The target was a lipocalin-like domain-containing protein: MMIKKSNDKFFILLLSLILVISCRNPVKETLRGNWIIQSMNHDSEDILHTLEANMMSFHKNGECSFARTSKDRLGLGSWYFIKDTLVIDGGISPFSGKYLVEVKTDEDEVLIHLRSAETDIKATKMLLSF

The starting antibody Fv, with VH and VL each numbered sequentially, was: VH: QVQLQQSDAELVKPGASVKISCKASGYTFTSRSMHWAKQKPEQGLEWIGYISTKKGTTKYNEKFKGKATLTADKSSSTAYMQLNSLTSEDSAVYFCKRSDGLHWGQGTTLTVSS VL: DIQMTQSPASLSVSVGETVTITCRASENININLAWYQQKQGKSPQLLVYAASLLVDGVPSRFSGSGSGTQYSLKINSLQSEDFGSYYCQHRFARIMTFGGGTRLEIK

Here is the predicted structure of the unmutated complex.
């Protein structure tokens, strides 16, 4: 009985670990998609008007697309999470950085707030997928 | 295939009430809120309000508070709009539309005739 | 409350011409704007969302643009099937406001 109890605990722990691994990060799943940028500050300056378009996209393959600026003509990058921290690598882009992510969901209204040392972004999720 | 099927045209007397239905199919009814709009002949569209098909909460354009009442029935995947105390100003085509704007009902013509 | 002013109210043009319809918001709506086409007796159909993104299947002769308070829908090389009414719509936080519409007619 004690041997089966020990094996049962190991099996339950393994199943729990599998379930945790298979449970996607709900913030990561929400972040995937297309967003309208509602505000953007960089180095404490409002830079929203400097964007060629007030949009950003986070793709399933770990790629992301941003509005280009006069300093960043690529508008492309990569994204991933380290624990609860979102990392965006867009080179010299003002979008590059390590972000605290806050999500507010109210039915089909989804808002996100990304805050890094240099950059603060608020965005709303587009209801249409593309 | 997503479809929003509205109830048939109505001809009613002033002072009456009418209830227009909008039956949804081809998607999960509670995944999107439902909106309603009014269109008078040769005039533009007016937003009436929305209903959360999941929670039942509503919000109305101030112009339509007291005129329109929005409800939803999850079990039949149907949204409803009741219009009260009808006058000739309520004669219009009424549309339901999904919150994303991709799908609209076919419209329900309401004629209020004395 | 946000007001949407659409112009012109009507337009007579020939097939093959380029048409521009404008929509002005009473305050900054930050590309939270859609364009709809409505043919007579039919429901509106979404053409453009987020000011500039085309719905799948909409011909590339349609384009949306604008920011802040000023937005436009452009139709290049107008086709016979493009005649009808066009509406802009602001939507944010579940509140929606339609423009007054533009009727596009064959000259």
């Amino acid at each position: 009985m004690m041997i089966k109890k020990s094996n049962d605990k190991f099996f339950i722990l393994l199943l729990s670990l599998i379930l945790v691994i298979s449970c996607r990060n709900p913030v990561k799943e929400t972040l995937r998609g297309n967003w309208i940028i509602q505000s953007m500050n960089h180095d404490s300056e409002d830079i929203l008007h400097t964007l060629e378009a007030n949009m950003m996209s986070f793709h399933k393959n770990g790629e992301c697309s941003f509005a280009r600026t006069s300093k960043d003509r690529l508008g492309l990058g990569s994204w991933y999470f380290i624990k609860d921290t979102l990392v965006i690598d867009g080179g010299i882009s003002p979008f590059s950085g390590k972000y605290l992510v806050e999500v507010k969901t109210d039915e089909d209204e989804v808002l996100i707030h990304l805050r890094s040392a240099e950059t603060d972004i608020k965005a709303t999720k587009m209801l249409l997928s593309f | 295939q997503v479809q929003l099927q509205q109830s048939d045209a109505e001809l009613v007397k002033p002072g009456a009430s009418v209830k227009i239905s909008c039956k949804a199919s081809g998607y999960t009814f509670t995944s999107r809120s439902m909106h309603w709009a009014k269109q008078k002949p040769e005039q533009g569209l007016e937003w009436i309000g929305y209903i959360s098909t999941k929670k039942g909460t509503t919000k109305y354009n101030e112009k339509f508070k007291g005129k329109a009442t929005l409800t939803a029935d999850k079990s039949s995947s149907t949204a409803y709009m009741q219009l009260n105390s009808l006058t000739s100003e309520d004669s219009a085509v009424y549309f339901c539309k999904r919150s994303d704007g991709l799908h609209w009902g076919q419209g329900t013509t309401l004629t209020v005739s004395s | 409350d946000i007001q949407m002013t659409q112009s012109p109210a009507s337009l007579s043009v020939s097939v093959g011409e380029t048409v521009t319809i404008t929509c002005r918001a009473s305050e900054n709506i930050n590309i939270n704007l859609a364009w709809y086409q409505q043919k007579q007796g039919k429901s509106p159909q979404l053409l453009v969302y987020a000011a500039s993104l085309l719905v799948d299947g909409v011909p590339s002769r349609f384009s949306g643009s604008g920011s802040g308070t000023q937005y436009s829908l452009k139709i290049n090389s107008l086709q016979s099937e493009d005649f009808g009414s066009y509406y802009c719509q602001h939507r944010f936080a579940r509140i929606m406001t339609f423009g007054g519409g533009t009727r596009l007619e064959i000259k």

All structures and binding outcomes described here were predicted by computation, and none was measured in an experiment.

The first step introduced VL I31D, replacing an isoleucine that rested against target Ile36, Asn54 and Met55. The variant ranked far worse than the starting design, which remained the reference. It could not be placed reliably on the target, probably because a charged carboxylate is costly to bury against a largely nonpolar patch.

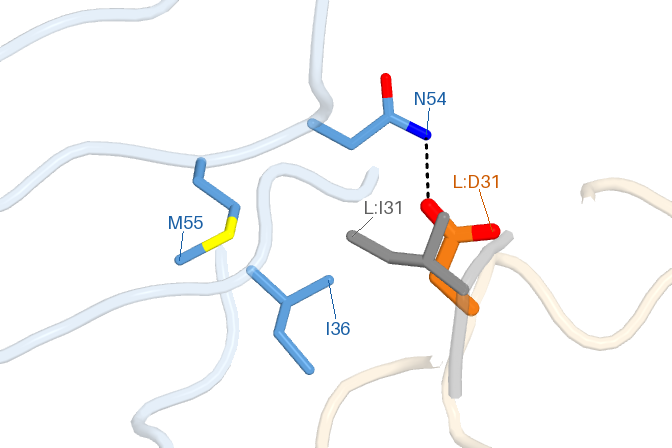
VL I31D near target Ile36, Asn54 and Met55, with the old side chain in gray, the new one in orange and target residues in blue. Here and below, any dashes link polar atoms that lie close in one sampled model; the text counts only contacts that most of the models share.

Step 2 combined VH R32Y with VL N32R+A93G. VL Asn32 had hydrogen-bonded to target Gln38, while VH Arg32 only grazed target Glu107, Asp108 and Leu127, as VL Ala93 did Glu109. The set was predicted to weaken binding greatly, and no dependable complex emerged. A long arginine may not fit where asparagine met Gln38, but the mutations were not tested separately.

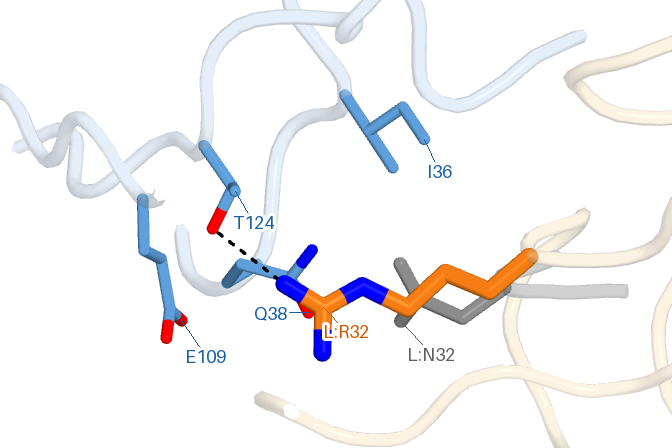
VL N32R with target Ile36, Gln38, Glu109 and Thr124.

In step 3, VL Y49R replaced a framework tyrosine lying against target Leu128. This design underperformed the reference by a wide margin in silico. Its binding mode was unresolved; plausibly, a charged guanidinium group is a poorer partner for leucine than an aromatic ring.

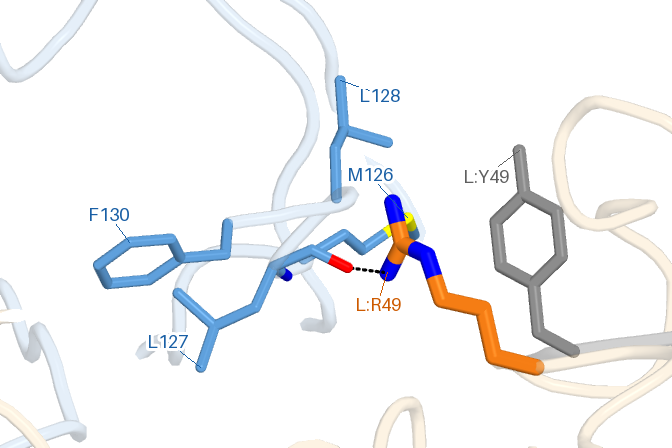
VL Y49R beside target Met126, Leu127, Leu128 and Phe130.

Step 4 joined VH R32F+L102F to VL Y49M. VH Leu102 and VL Tyr49 both contacted target Leu128, and VH Arg32 skimmed Glu107, Asp108 and Leu127. The ranking was essentially unchanged, and the reference was kept. VH Phe102 and VL Met49 still met Leu128, suggesting that it accepts different hydrophobic partners, while VH Phe32 brushed Asp108. A backbone hydrogen bond appeared between VH Lys54 and target Glu107, and the one between VH Ser33 and target Asp108 was lost.

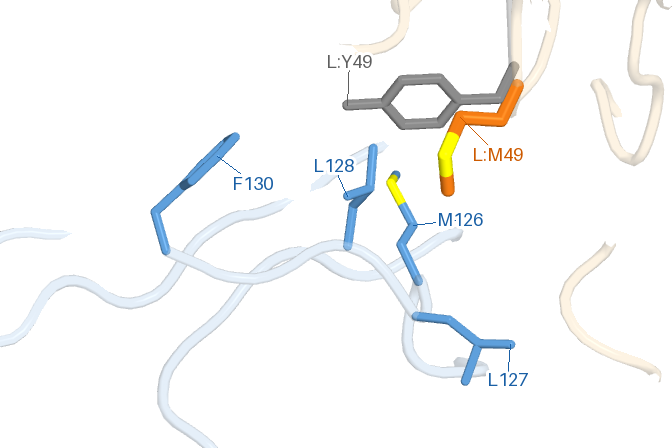
VL Y49M beside target Met126, Leu127, Leu128 and Phe130.

VL S52T+L53F+R94Y followed in step 5. VL Ser52 lay at the edge of target Met55, and VL Leu53 nestled against Met55, Met126 and Phe130. VL Arg94 formed a salt bridge with target Asp106, hydrogen-bonded to its backbone and contacted Glu109. The predicted effect was strongly negative, with no trustworthy placement of the Fv. Losing the salt bridge is a likely contributor, although crowding by the new phenylalanine could not be excluded.

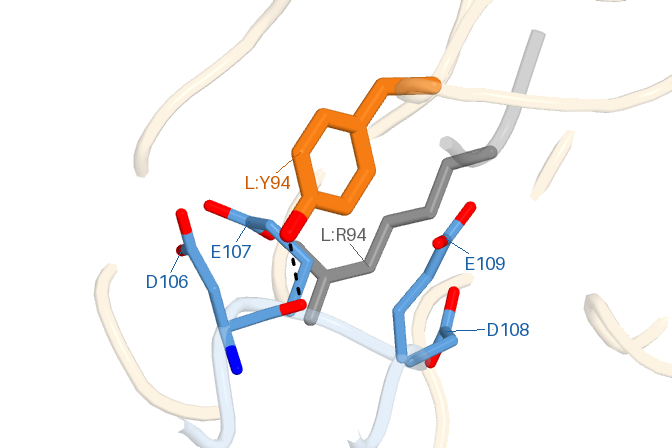
VL R94Y with target Asp106, Glu107, Asp108 and Glu109.

Step 6 made VL N30T+Y49S+A93V. VL Asn30 had hydrogen-bonded to target Gln38, Asn54 and the Ile37 backbone, VL Tyr49 covered Leu128, and VL Ala93 just reached Glu109. The modelled interaction became much weaker, and its geometry was uncertain. Threonine may not reproduce the amide's hydrogen bonds, and serine offers leucine little surface, but neither effect was isolated.

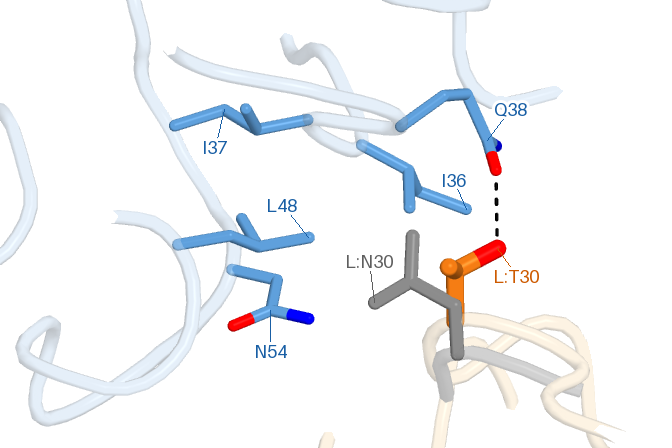
VL N30T among target Ile36, Ile37, Gln38, Leu48 and Asn54.

In step 7, VL R94E reversed the charge of the arginine that paired with target Asp106 and lay against Glu109. The mutant ranked far worse and had no well-defined bound position. Repulsion from the target's acidic run, Asp106 to Glu109, is the simplest interpretation.

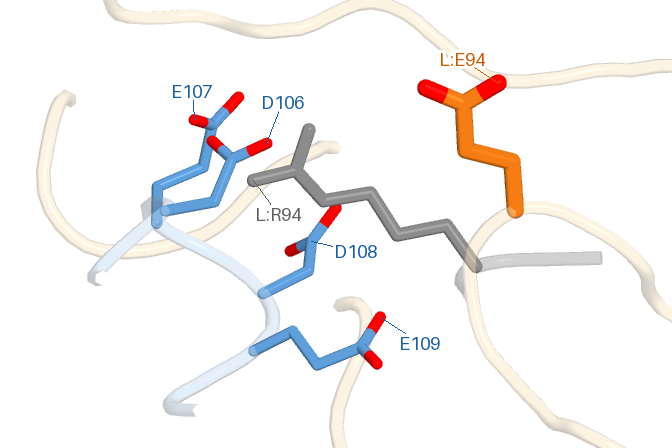
VL R94E facing target Asp106 through Glu109.

Step 8, VH D100E, lengthened a CDR-H3 side chain that touched target Leu127. It was predicted to weaken binding, so the starting design was still the reference. The glutamate contacted Leu128 instead. VH Ser99 settled against target Asp108 and VH Lys54 gained a backbone hydrogen bond with Glu107, but VH Ser33 lost its backbone bond with Asp108. Accommodating a longer acid beside the leucines may have shifted the neighbouring loops.

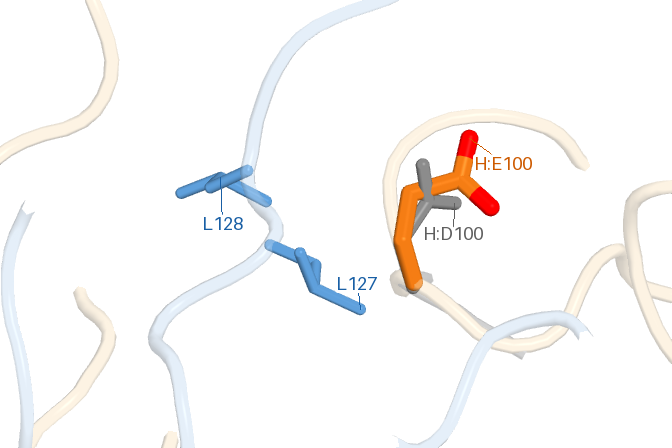
VH D100E near target Leu127 and Leu128, with the old binder superimposed on the new pose.

In step 9, VH S99I replaced a CDR-H3 serine that hydrogen-bonded to target Asp108. The variant outperformed the reference in silico and took its place. VH Ile99 lay against both Asp108 and Leu127, so the added nonpolar contact apparently outweighed the lost hydrogen bond.

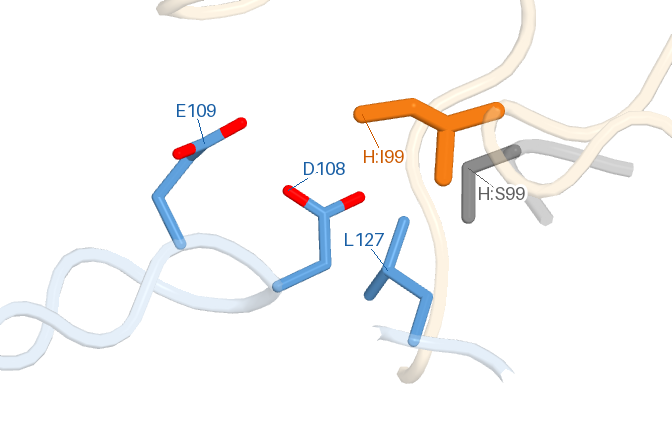
VH S99I with target Asp108, Glu109 and Leu127.

Step 10 added VH R32W+S52Y+T53P. VH Arg32 had been in marginal contact with target Asp108 and Leu127, VH Ser52 hydrogen-bonded to Glu107, and VH Thr53 had no lasting target partner. The modelled interaction grew stronger, and this design became the reference. VH Tyr52 leaned on target Glu107, which gained hydrogen bonds from VH Tyr50 and Thr57 and contact with VL Arg94. VH Trp32 only grazed Asp108, and VH Pro53 made no persistent contact. VH Lys54 left Glu107, and VH Lys55 lost its salt bridge to Asp106. A better enclosure of Glu107 may explain the gain, which could not be assigned to any one mutation.

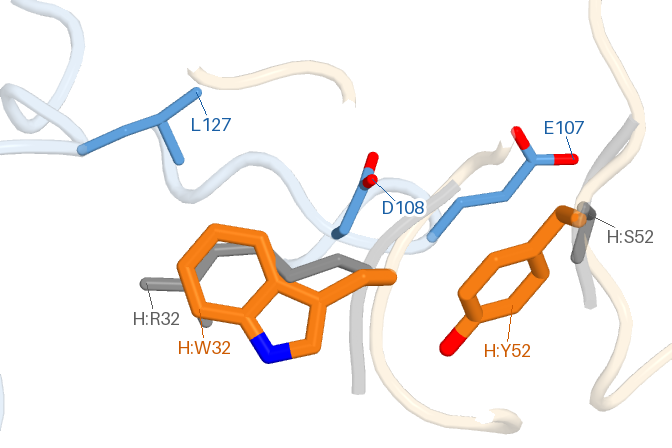
VH R32W+S52Y with target Glu107, Asp108 and Leu127.

VL A93E, in step 11, altered an alanine on the fringe of target Glu109. The predicted effect was negative. The glutamate remained only marginally in contact, and VL Phe92 came away from target Gln38. Repulsion between the neighbouring acids may have disturbed CDR-L3.

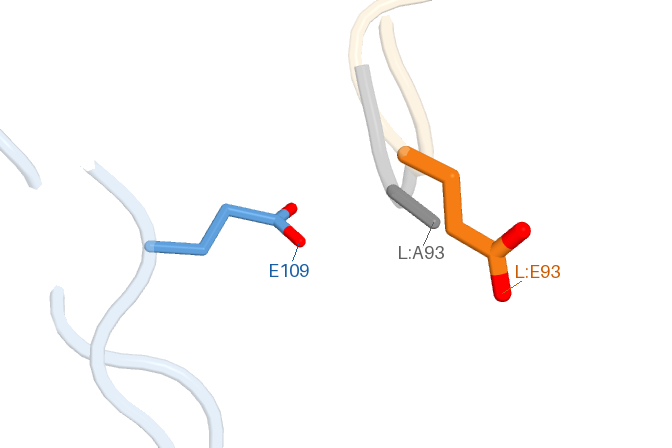
VL A93E next to target Glu109.

Step 12 introduced VH L102T where leucine had rested on target Leu128. The design ranked about level with the reference and was not adopted. Threonine preserved the contact, suggesting that a large hydrophobic side chain was not required here.

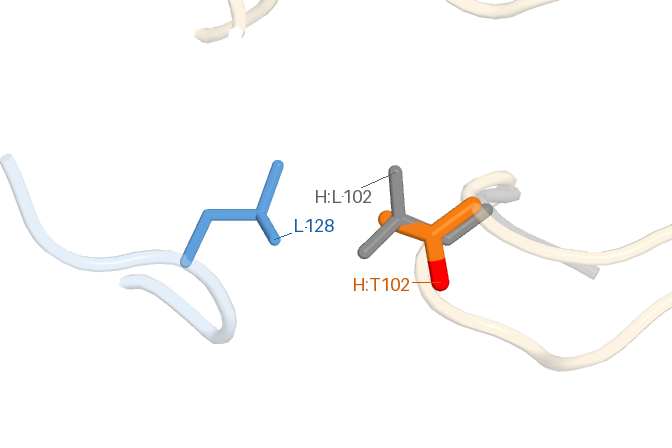
VH L102T next to target Leu128.

In step 13, VH T57I replaced a CDR-H2 threonine that both touched and hydrogen-bonded to target Glu107. The mutation was predicted to weaken binding sharply. Isoleucine kept the contact but not the hydrogen bond, implying that the hydroxyl mattered and that a nonpolar group here left the carboxylate poorly satisfied.

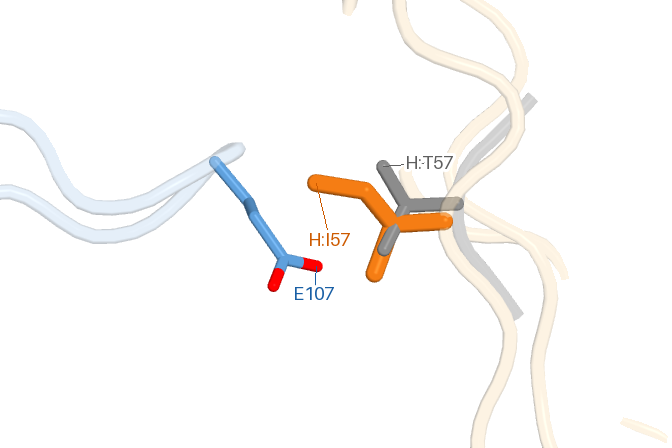
VH T57I next to target Glu107.

Step 14 paired the reversion VH I99S with VL F92D+A93V. VH Ile99 had contacted target Asp108 and Leu127, VL Phe92 lay on Gln38, and VL Ala93 skimmed Glu109. The combination underperformed severely in silico. VH Ser99 regained its hydrogen bond to Asp108 and VL Val93 pressed against Glu109, but VL Asp92 found no stable partner. VL Asn32 also lost its hydrogen bond to Gln38, and VL Arg94 a salt bridge to Asp108. Given step 9, the reversion probably contributed, and the loosening around Gln38 may have added to it.

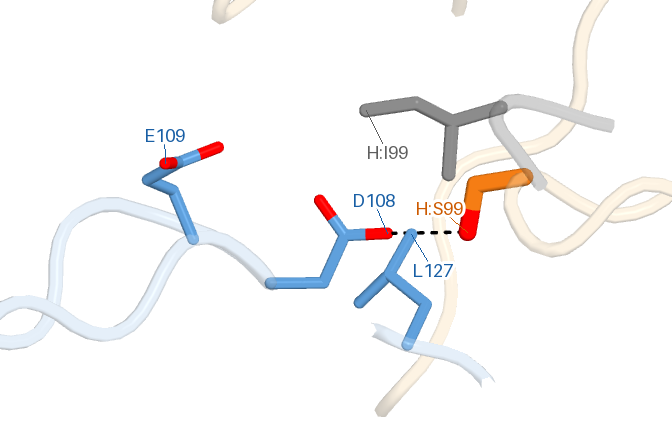
VH I99S with target Asp108, Glu109 and Leu127.

In step 15, VH W32Y exchanged aromatic rings at a position that lightly touched target Asp108. The predicted effect was neutral, and tryptophan was retained. Tyrosine made the same glancing contact, consistent with little dependence on the type of ring.

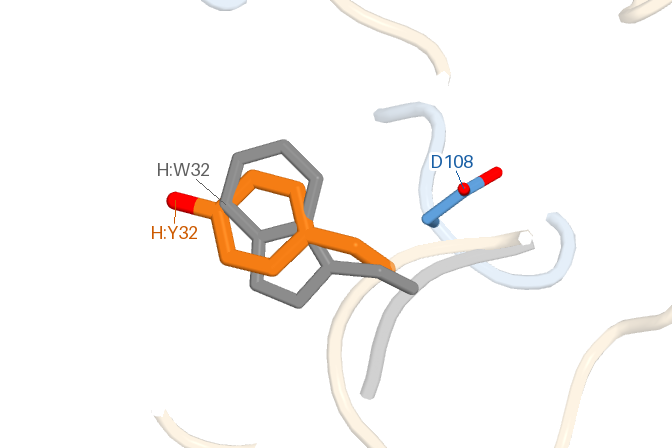
VH W32Y next to target Asp108.

Step 16 made VH D100T, at an aspartate that by then lay against target Leu127 and Leu128. The variant ranked better and became the reference. Threonine kept both leucines as partners, while new contacts linked VH Trp32 to target Leu127, VH Ile99 to Glu109 and VL Arg94 to Asp106. Together with step 8, this suggests that a compact, uncharged residue suits these leucines, and the acidic stretch nearby, better than a carboxylate does.

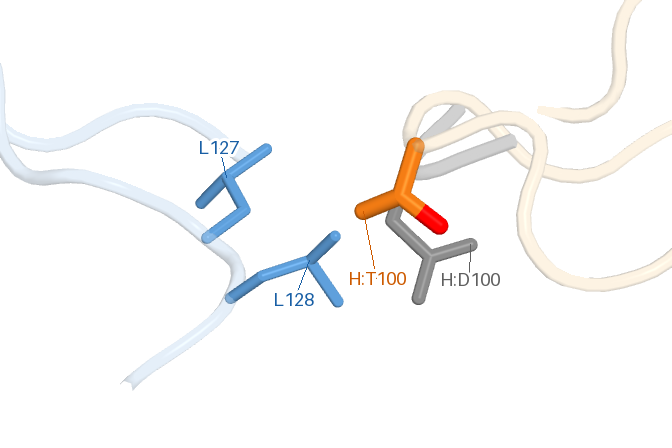
VH D100T with target Leu127 and Leu128.

Step 17 combined VH S33K+I99H with VL N32Y. VH Ser33 had held target Asp108 through backbone and side-chain hydrogen bonds, VH Ile99 contacted Asp108, Glu109 and Leu127, and VL Asn32 hydrogen-bonded to Gln38. The modelled interaction became far weaker, and no credible bound arrangement was found. Larger side chains may have disrupted closely fitted polar sites despite the added positive charge, though their individual effects were unknown.

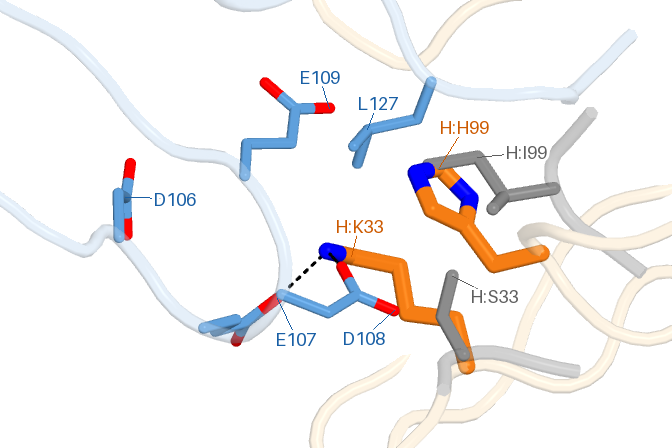
VH S33K+I99H with target Asp106 through Glu109 and Leu127.

The best design overall came from step 16. It carried VH R32W+S52Y+T53P+S99I+D100T with an unchanged VL, ranked far better than the start, and had a confidently predicted interface.

Its sequence was: VH: QVQLQQSDAELVKPGASVKISCKASGYTFTSWSMHWAKQKPEQGLEWIGYIYPKKGTTKYNEKFKGKATLTADKSSSTAYMQLNSLTSEDSAVYFCKRITGLHWGQGTTLTVSS VL: DIQMTQSPASLSVSVGETVTITCRASENININLAWYQQKQGKSPQLLVYAASLLVDGVPSRFSGSGSGTQYSLKINSLQSEDFGSYYCQHRFARIMTFGGGTRLEIK

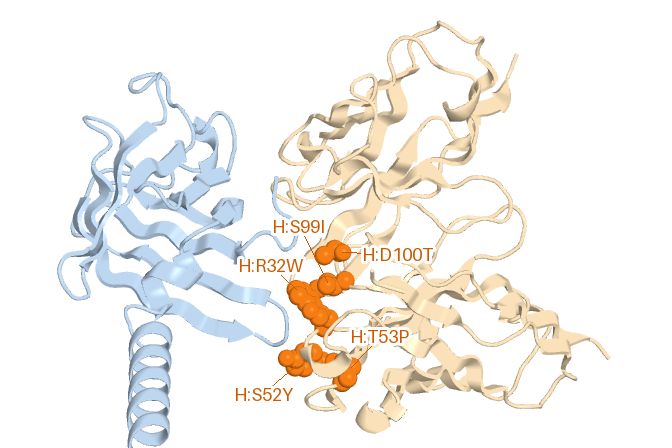
The whole final complex, with the target in pale blue, the binder in pale orange and side chains that differ from the start as orange spheres.

The predictions favored a binder that met the target's acidic Asp106 to Glu109 stretch with well-placed positive charge and hydrogen-bond donors. In the final model, VL Arg94 formed salt bridges along that stretch, VL Arg91 paired with Glu109, and VH Ser33 held Asp108. The hydroxyls of VH Tyr50 and Thr57 engaged Glu107, with the ring of VH Tyr52 alongside.

Around target Leu127 and Leu128, they favored uncharged side chains with nonpolar surface: VH Ile99, VH Thr100 and VL Tyr49. Hydrophobic VL Ile31 and Leu53 covered the patch formed by target Ile36, Met55, Met126 and Phe130, while the amides of VL Asn30 and Asn32 and the ring of VL Phe92 met Gln38. VH positions 32 and 102 tolerated some variation.

The predictions disfavored acids at VL positions 31, 93 and 94 and VH position 100, arginine at VL position 49, and a nonpolar replacement for VH Thr57. Bulky substitutes for VH Ser33 or VL Asn32 also appeared best avoided, although that evidence came only from combined mutations.